# Reading mutations in a minibinder against a cupredoxin

The target is a cupredoxin family copper-binding protein from Actinomycetes.

Target sequence: MHALSGHSNRARALSVVAAGILAATTASCGGSDTGRDQTAPTSPGATSGTVVTGDAIVEVKNFTFTPPNLTVSVGTKVTWKFDDAAKHNVVADDKTFTSEILSNGQTYTYTFTKAGSYPYICTIHPYMKGTVTVQ

Starting binder sequence: QFKGLDISELRRALERAQRYYLENGPNPEPDPNNPLYVSMSFDEKEKTVDVDIKYNGEQRAFEIPQKSEGESLEEHFERAIREVLRRLQ

Predicted starting complex, target first:
């Protein structure tokens, strides 16, 4: 008799991803506007430059890498989760890491041991670009 | 099946994707104003023509194996288009 209520239901319940992706509003550089203008809130949500400690995940979905720019500390394990039916791969420009061709439900993992900037693409869809910055 | 997708429109998109791949290799960037995206490519390891269709957020993927070693890549792509259209009817 299995009374394991709430396991899978908890995992699947109500993960409504708030799609609160506010575009960071960068005022154009030409504005020497001294008057107070509240047309947009201060740019709150730029998480670029945030260093992720511990394992990090990049989603491969809708023909994009999310986040496209990831900053991690040396020693971080990064996992690419493939969530497209389409086949993709992850190939560093300098070939430091190269995945097999993978698709929905598969993963590729790489541990970054050297500081640096690691741009990469999907070679099947080269417009799909990402960068891992290791510091 | 993709709801609302005209089969003639899909055939034309597949034929464009075939021509693009055979002439240029890697697939082009999606047009953000077109709800239909088609990608076709050859998987050297598996010897399949891979056909990916995205329409209004819905995706289907097809892997069409090479018929024989004598089948040219162009023949393989043409046969893949026919098979995908048959499956989506």

Every structure and outcome below is a computed prediction, with no binding measurement behind it.

## 1. D52N

The binder's Asp52, on strand 2, rested against the target's Ala86. With asparagine there, the design was far less likely to bind, by the model, which could not place it reliably. The side chains are similar in shape, so the lost negative charge, near the target's Lys87, probably mattered.

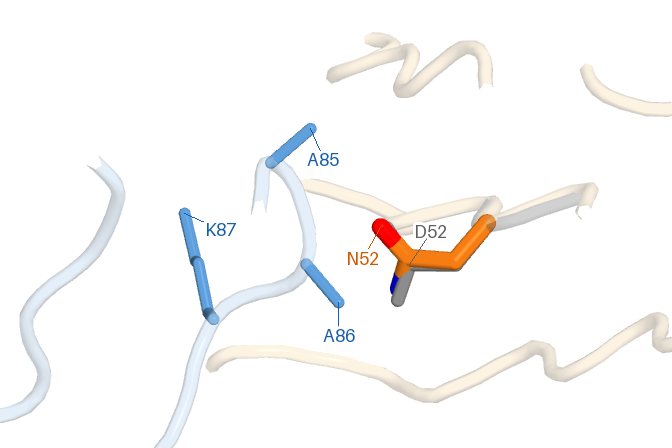
D52N overlaid on the earlier pose near target Ala85, Ala86 and Lys87, with the old side chain gray, the new one orange and the target blue. Only one of the repeated predictions is pictured each time, with dashes for its possible hydrogen bonds; some don't hold up in repeat predictions, and the text doesn't count them.

## 2. Y37S

Tyr37, on the binder's strand 1, lay against the target's Phe63 and hydrogen-bonded to its Tyr127. The mutant ranked far worse and had no dependable binding geometry. Serine keeps a hydroxyl but likely lacks the reach and aromatic surface to serve both partners.

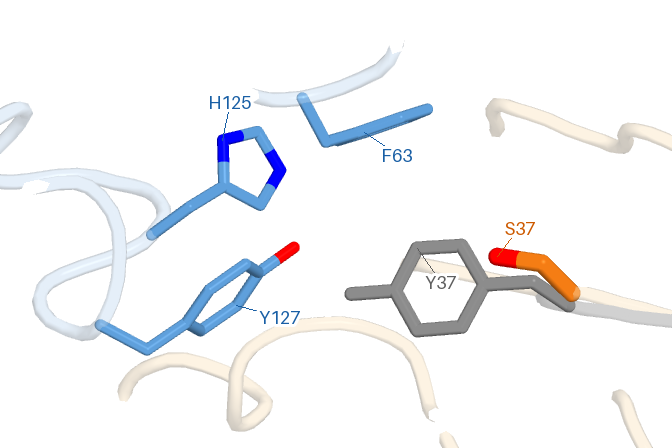
Y37S overlaid on the earlier pose near target Phe63, His125 and Tyr127.

## 3. D52K

This mutation put a positive charge in place of the binder's Asp52, the neighbor of target Ala86. A large predicted loss followed, with no trustworthy complex. Lysine may repel the target's Lys87, although neutral asparagine suggested that removing the acid was costly enough.

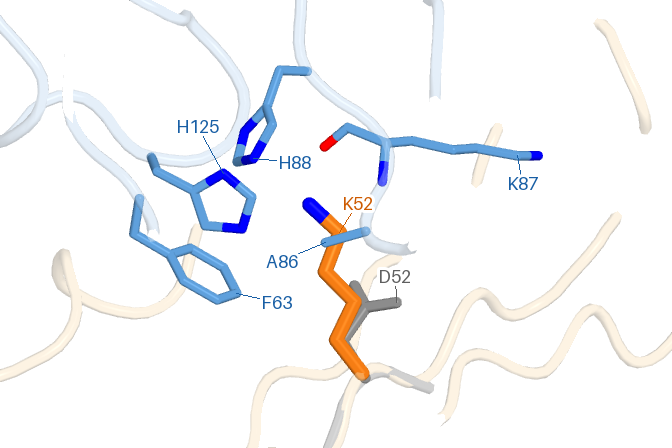
D52K overlaid on the earlier pose near target Ala86, Lys87 and His88.

## 4. P28R

The binder's loop residue Pro28 only grazed the target's Tyr127. Arginine ranked far worse, leaving the placement uncertain. So slight a contact does not explain this; proline's rigidity may have shaped the loop.

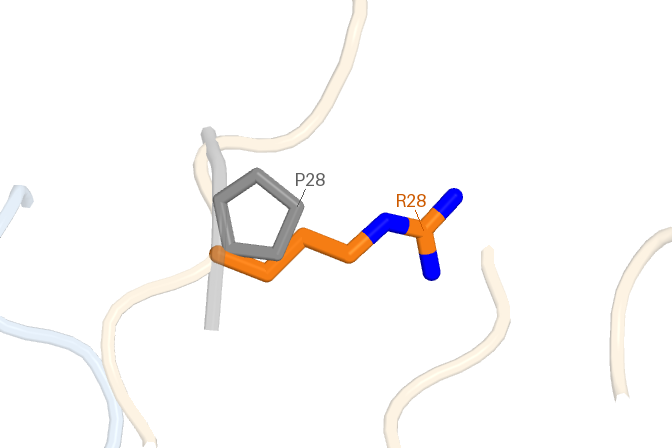
P28R overlaid on the earlier pose, with no target residue near enough to draw.

## 5. K54M

Lys54, on the binder's strand 2, leaned on the target's Phe63. The mutant was more likely to bind, by the model, and became the incumbent. Met54 kept the same partner. Methionine offers a similarly long, flexible chain without the charge, which probably suits a nonpolar ring better.

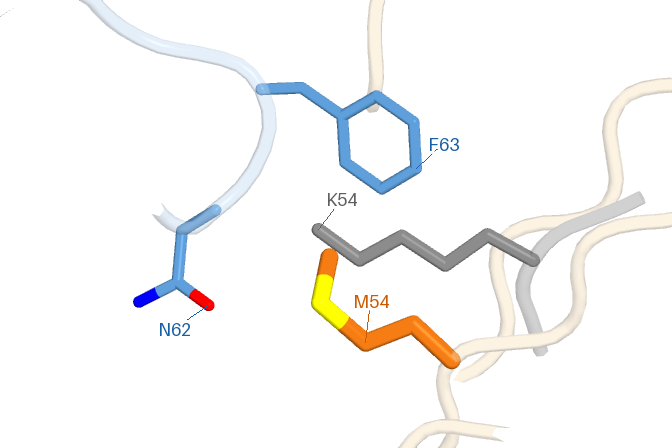
K54M near target Asn62 and Phe63.

## 6. E46H+A61M

The binder's Glu46, in a loop, brushed the target's Lys87, while Ala61 on strand 3 sat against target Ala85. Together the mutations gave a large predicted loss and no credible docking. Methionine may have crowded a snug site, or the missing acid may have hurt; the pair cannot separate these causes.

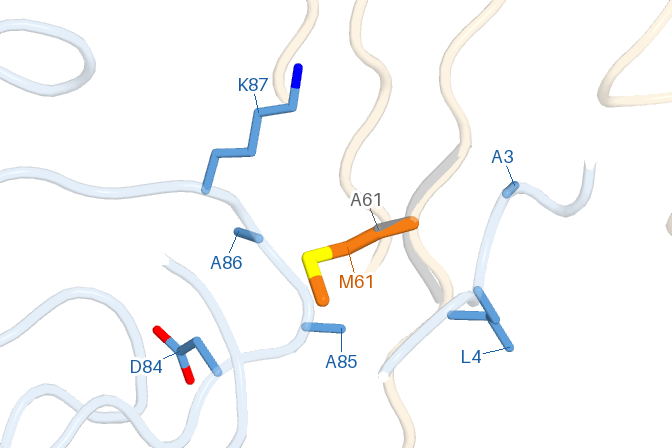
A61M overlaid on the earlier pose near target Asp84, Ala85, Ala86 and Lys87.

## 7. N27G

Asn27, in a binder loop, made marginal contact with the target's Tyr127. The mutant ranked worse. Gly27 still skimmed that tyrosine, but the binder shifted on the target, perhaps because glycine loosened the loop.

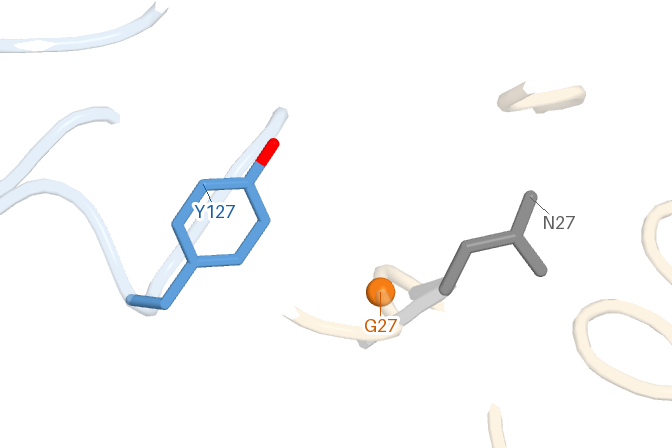
N27G near target Tyr127, with the old binder overlaid on the new pose.

## 8. R60K

The binder's Arg60, on strand 3, had no lasting contact with the target. The ranking was essentially unchanged, and the incumbent stayed. Lys60 found no partner either, though neighboring Gln59 gained packing against target Asp84. Exchanging positive side chains outside the contact surface apparently mattered little.

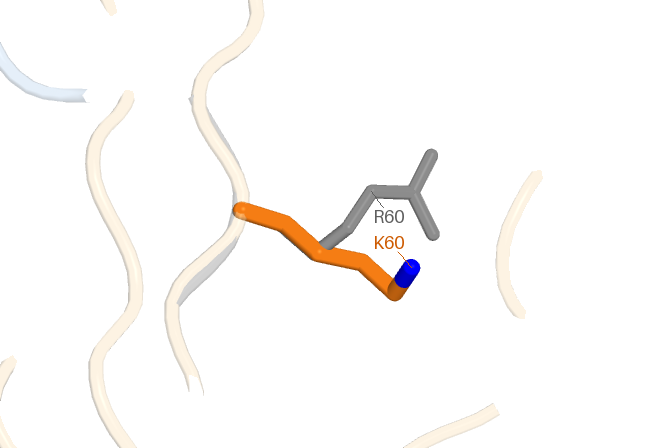
R60K with the old binder overlaid on the new pose and no target residue near enough to draw.

## 9. E29L

The binder's loop residue Glu29 lay against the target's Tyr127. Leucine made binding much less likely, by the model, and no convincing arrangement emerged. An aromatic neighbor does not always call for a hydrophobe: glutamate may pack through its unbranched stem while its charged tip stays in water.

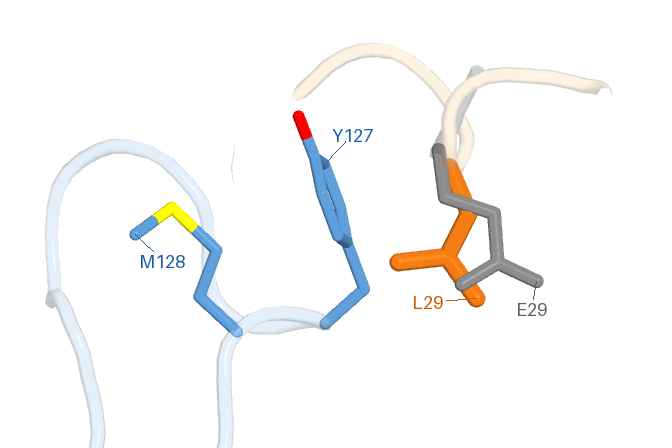
E29L overlaid on the earlier pose near target Tyr127 and Met128.

## 10. P26T

Pro26, in the same binder loop, sat against the target's Pro126. Threonine brought a predicted gain and joined Met54 in the incumbent.

Thr26 kept that contact. Next door, Asn27 now packed against target His125 and hydrogen-bonded to the backbone of target Ile124, including a backbone-to-backbone bond. The binder's Gln59 lost a hydrogen bond to target Asn62. Removing proline's constraint plausibly let the loop settle into a better fit.

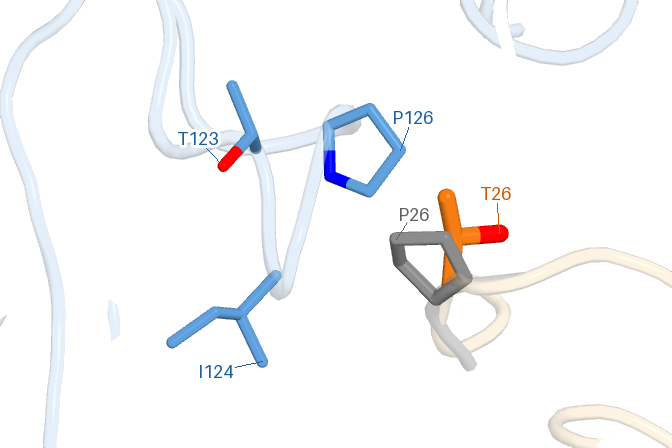
P26T near target Thr123, Ile124 and Pro126, with the old binder overlaid on the new pose.

## 11. E29D+Y37D

The binder's Glu29 and Tyr37 both engaged target Tyr127, and Tyr37 also covered target Phe63. The double mutant ranked far worse and could not be positioned with confidence. Losing the ring could be sufficient, as Y37S suggested, so the effect of shortening Glu29 remained unknown.

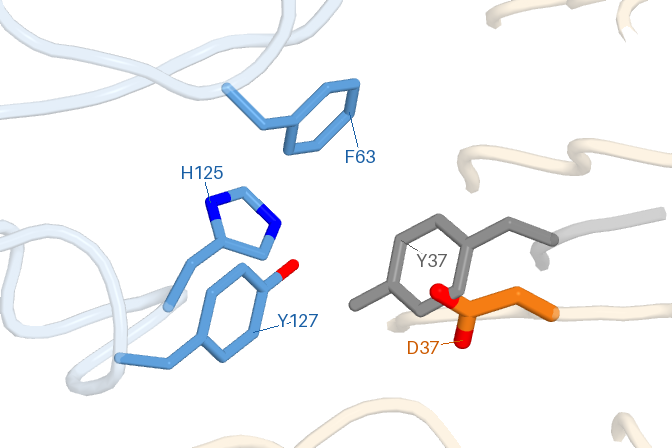
Y37D near target Phe63, His125 and Tyr127.

## 12. E29L

Leucine again replaced the binder's Glu29 beside target Tyr127, now with Thr26 present. The result was a large predicted loss. Leu29 still touched the tyrosine, but the binder moved: Asn27 lost its backbone-to-backbone bond with target Ile124 and its packing on His125, and Tyr37 left target Phe63. The local contact seemingly survived at the expense of the wider fit.

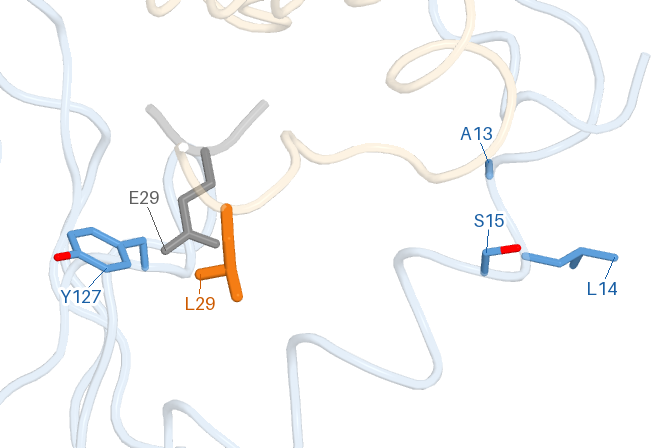
E29L near target Ala13, Leu14, Ser15 and Tyr127.

## 13. Q18A+T48W

The binder's Gln18, on helix 1, made no regular target contact, and Thr48 on strand 2 just reached target Lys87. This mutant ranked better and became the incumbent, carrying both mutations forward.

Neither new residue held a steady contact. Elsewhere, the binder's Ser39 gained packing on target His125, and Asp52 hydrogen-bonded to the backbone of target Lys87. The binder's Asp43 traded its salt bridge with Lys87 for packing on target Ile101. The benefit was probably indirect and cannot be assigned to either mutation alone.

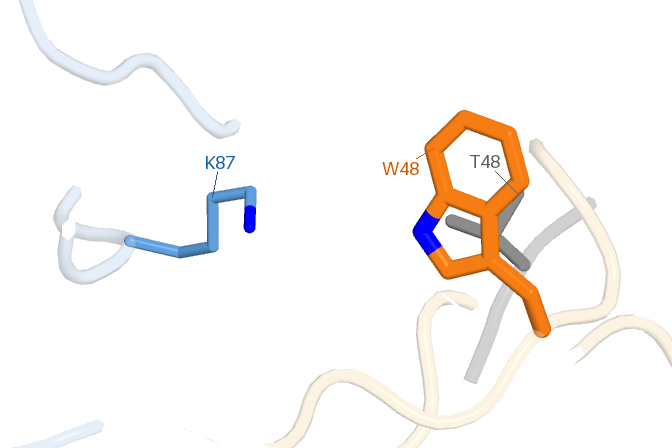
T48W near target Lys87.

## 14. T26S+D50F

The binder's Thr26 touched target Pro126, while Asp50 on strand 2 packed against target Lys87 and formed a salt bridge with it. By the model, the mutant was far less likely to bind.

Ser26 retained its contact and Phe50 lay against target Lys87 and Ile101, but the salt bridge was gone. The binder's Asp52 also lost a salt bridge to Lys87, and Ser39 came off target His125. Weaker charge pairing is a likely cause, though serine may have contributed.

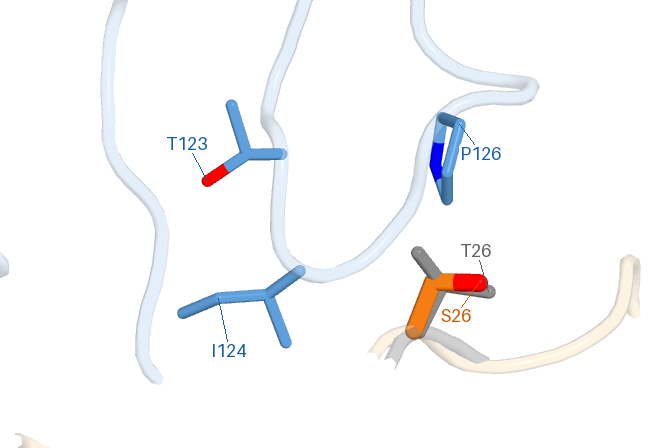
T26S near target Thr123, Ile124 and Pro126.

## 15. P28W+D50W

Tryptophans replaced the binder's Pro28, at the fringe of target Tyr127, and Asp50, the salt-bridge partner of target Lys87. The design ranked far worse, with no reliable bound structure. Either a disturbed loop or the lost acid could account for this, consistent with earlier mutants at both positions.

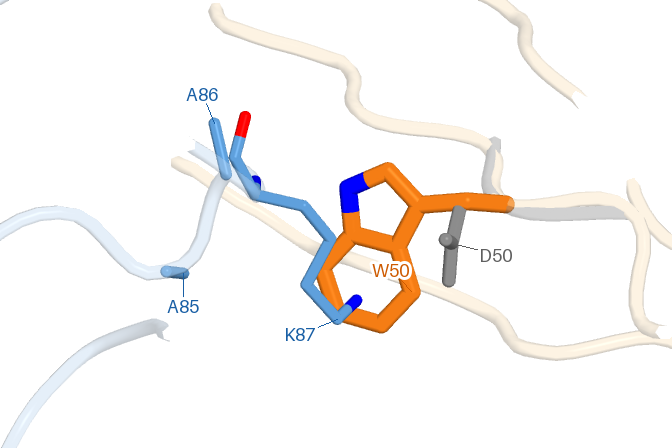
D50W overlaid on the earlier pose near target Ala85, Ala86 and Lys87.

## 16. S41A+K45N

The binder's Ser41, on strand 1, lightly touched target Ile124. Its loop residue Lys45 formed a salt bridge with target Glu100 but also sat near the like-charged target Arg10. The prediction hardly moved, so neither mutation was kept. Ala41 retained the light touch, while Asn45 had no stable partner. Losing an attraction and a repulsion together may have evened out.

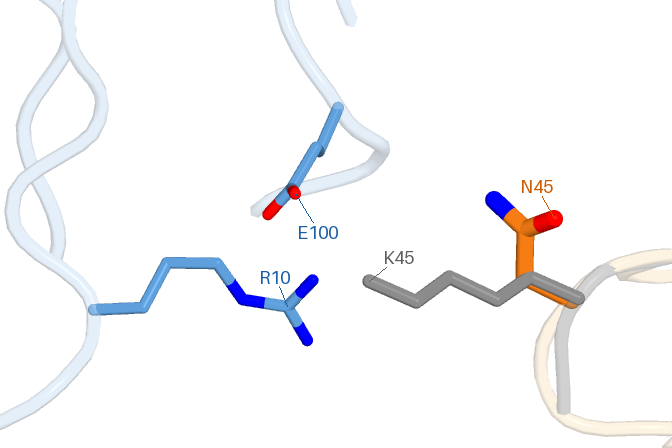
K45N near target Arg10 and Glu100.

## 17. G25E

Gly25, in a binder loop, had only a glancing contact with target Thr123. Glutamate produced a large predicted loss, and the binder's position became uncertain. The contacts give no clear reason, but the loop may need a backbone shape that glycine adopts more easily.

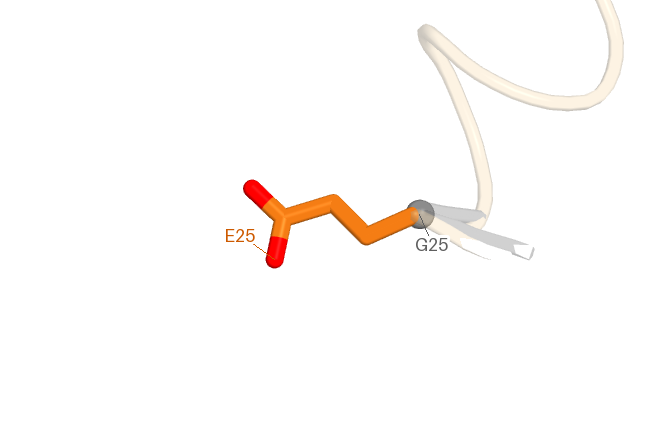
G25E overlaid on the earlier pose, with no target residue near enough to draw.

## 18. E29L

The binder's Glu29, still against target Tyr127, was changed to leucine in the incumbent carrying Ala18 and Trp48. It ranked far worse, without a dependable complex. The repeated loss across different backgrounds suggests that the cause lay with the substitution itself.

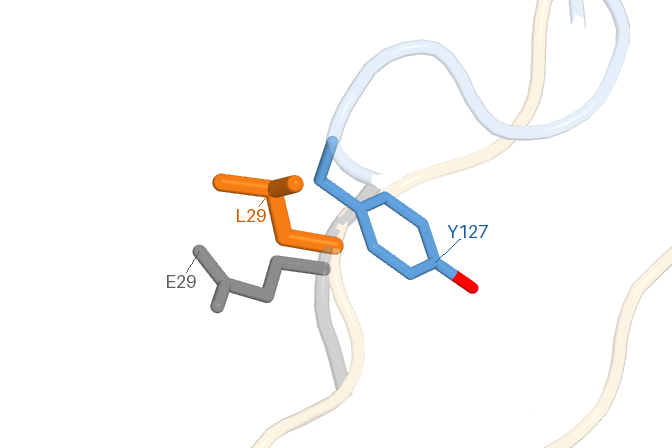
E29L overlaid on the earlier pose near target Tyr127.

## What this target wants from a binder

The best design carried Q18A+P26T+T48W+K54M. It ranked far better than the start, with a confidently predicted interface.

Final binder sequence: QFKGLDISELRRALERAARYYLENGTNPEPDPNNPLYVSMSFDEKEKWVDVDIMYNGEQRAFEIPQKSEGESLEEHFERAIREVLRRLQ

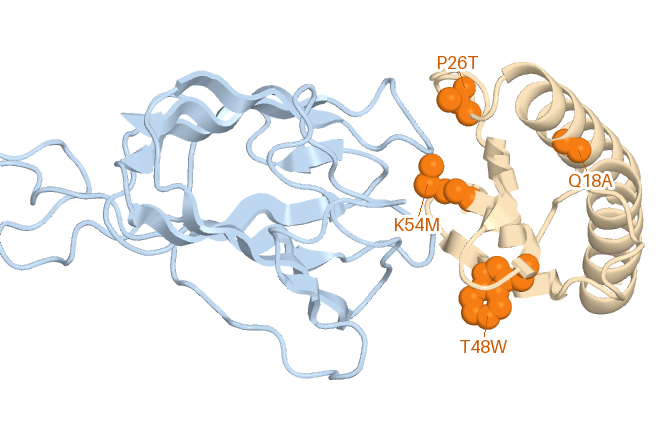
The final complex, with the target pale blue, the binder pale orange and the side chains that differ from the start as orange spheres.

The predictions favor covering the target's Phe63 and Tyr127 with an aromatic hydrogen-bonding residue at binder position 37, helped by uncharged methionine at 54, Glu29 and Pro30. Along the target's Ile124 to Pro126, they favor threonine over proline at binder position 26, with Asn27 bonding to the target backbone and Ser39 meeting His125.

Around the target's Lys87, the modelled interface relies on acids: the binder's Asp50, Asp52 and Glu63 all formed salt bridges with it. Beside them, the binder's small Ala61 fitted against target Ala85, and Gln59 hydrogen-bonded to target Asp84 and the adjoining backbone. Binder positions 59 and 63 were never mutated, and 50 and 61 changed only in double mutants, so their requirements are less certain.

The predictions argue against removing the acids facing the target's Lys87, shrinking the binder's Tyr37 or putting leucine at 29. They also favor keeping the binder's Gly25, Asn27 and Pro28, where substitutions were costly even though the residues had only slight target contact when changed.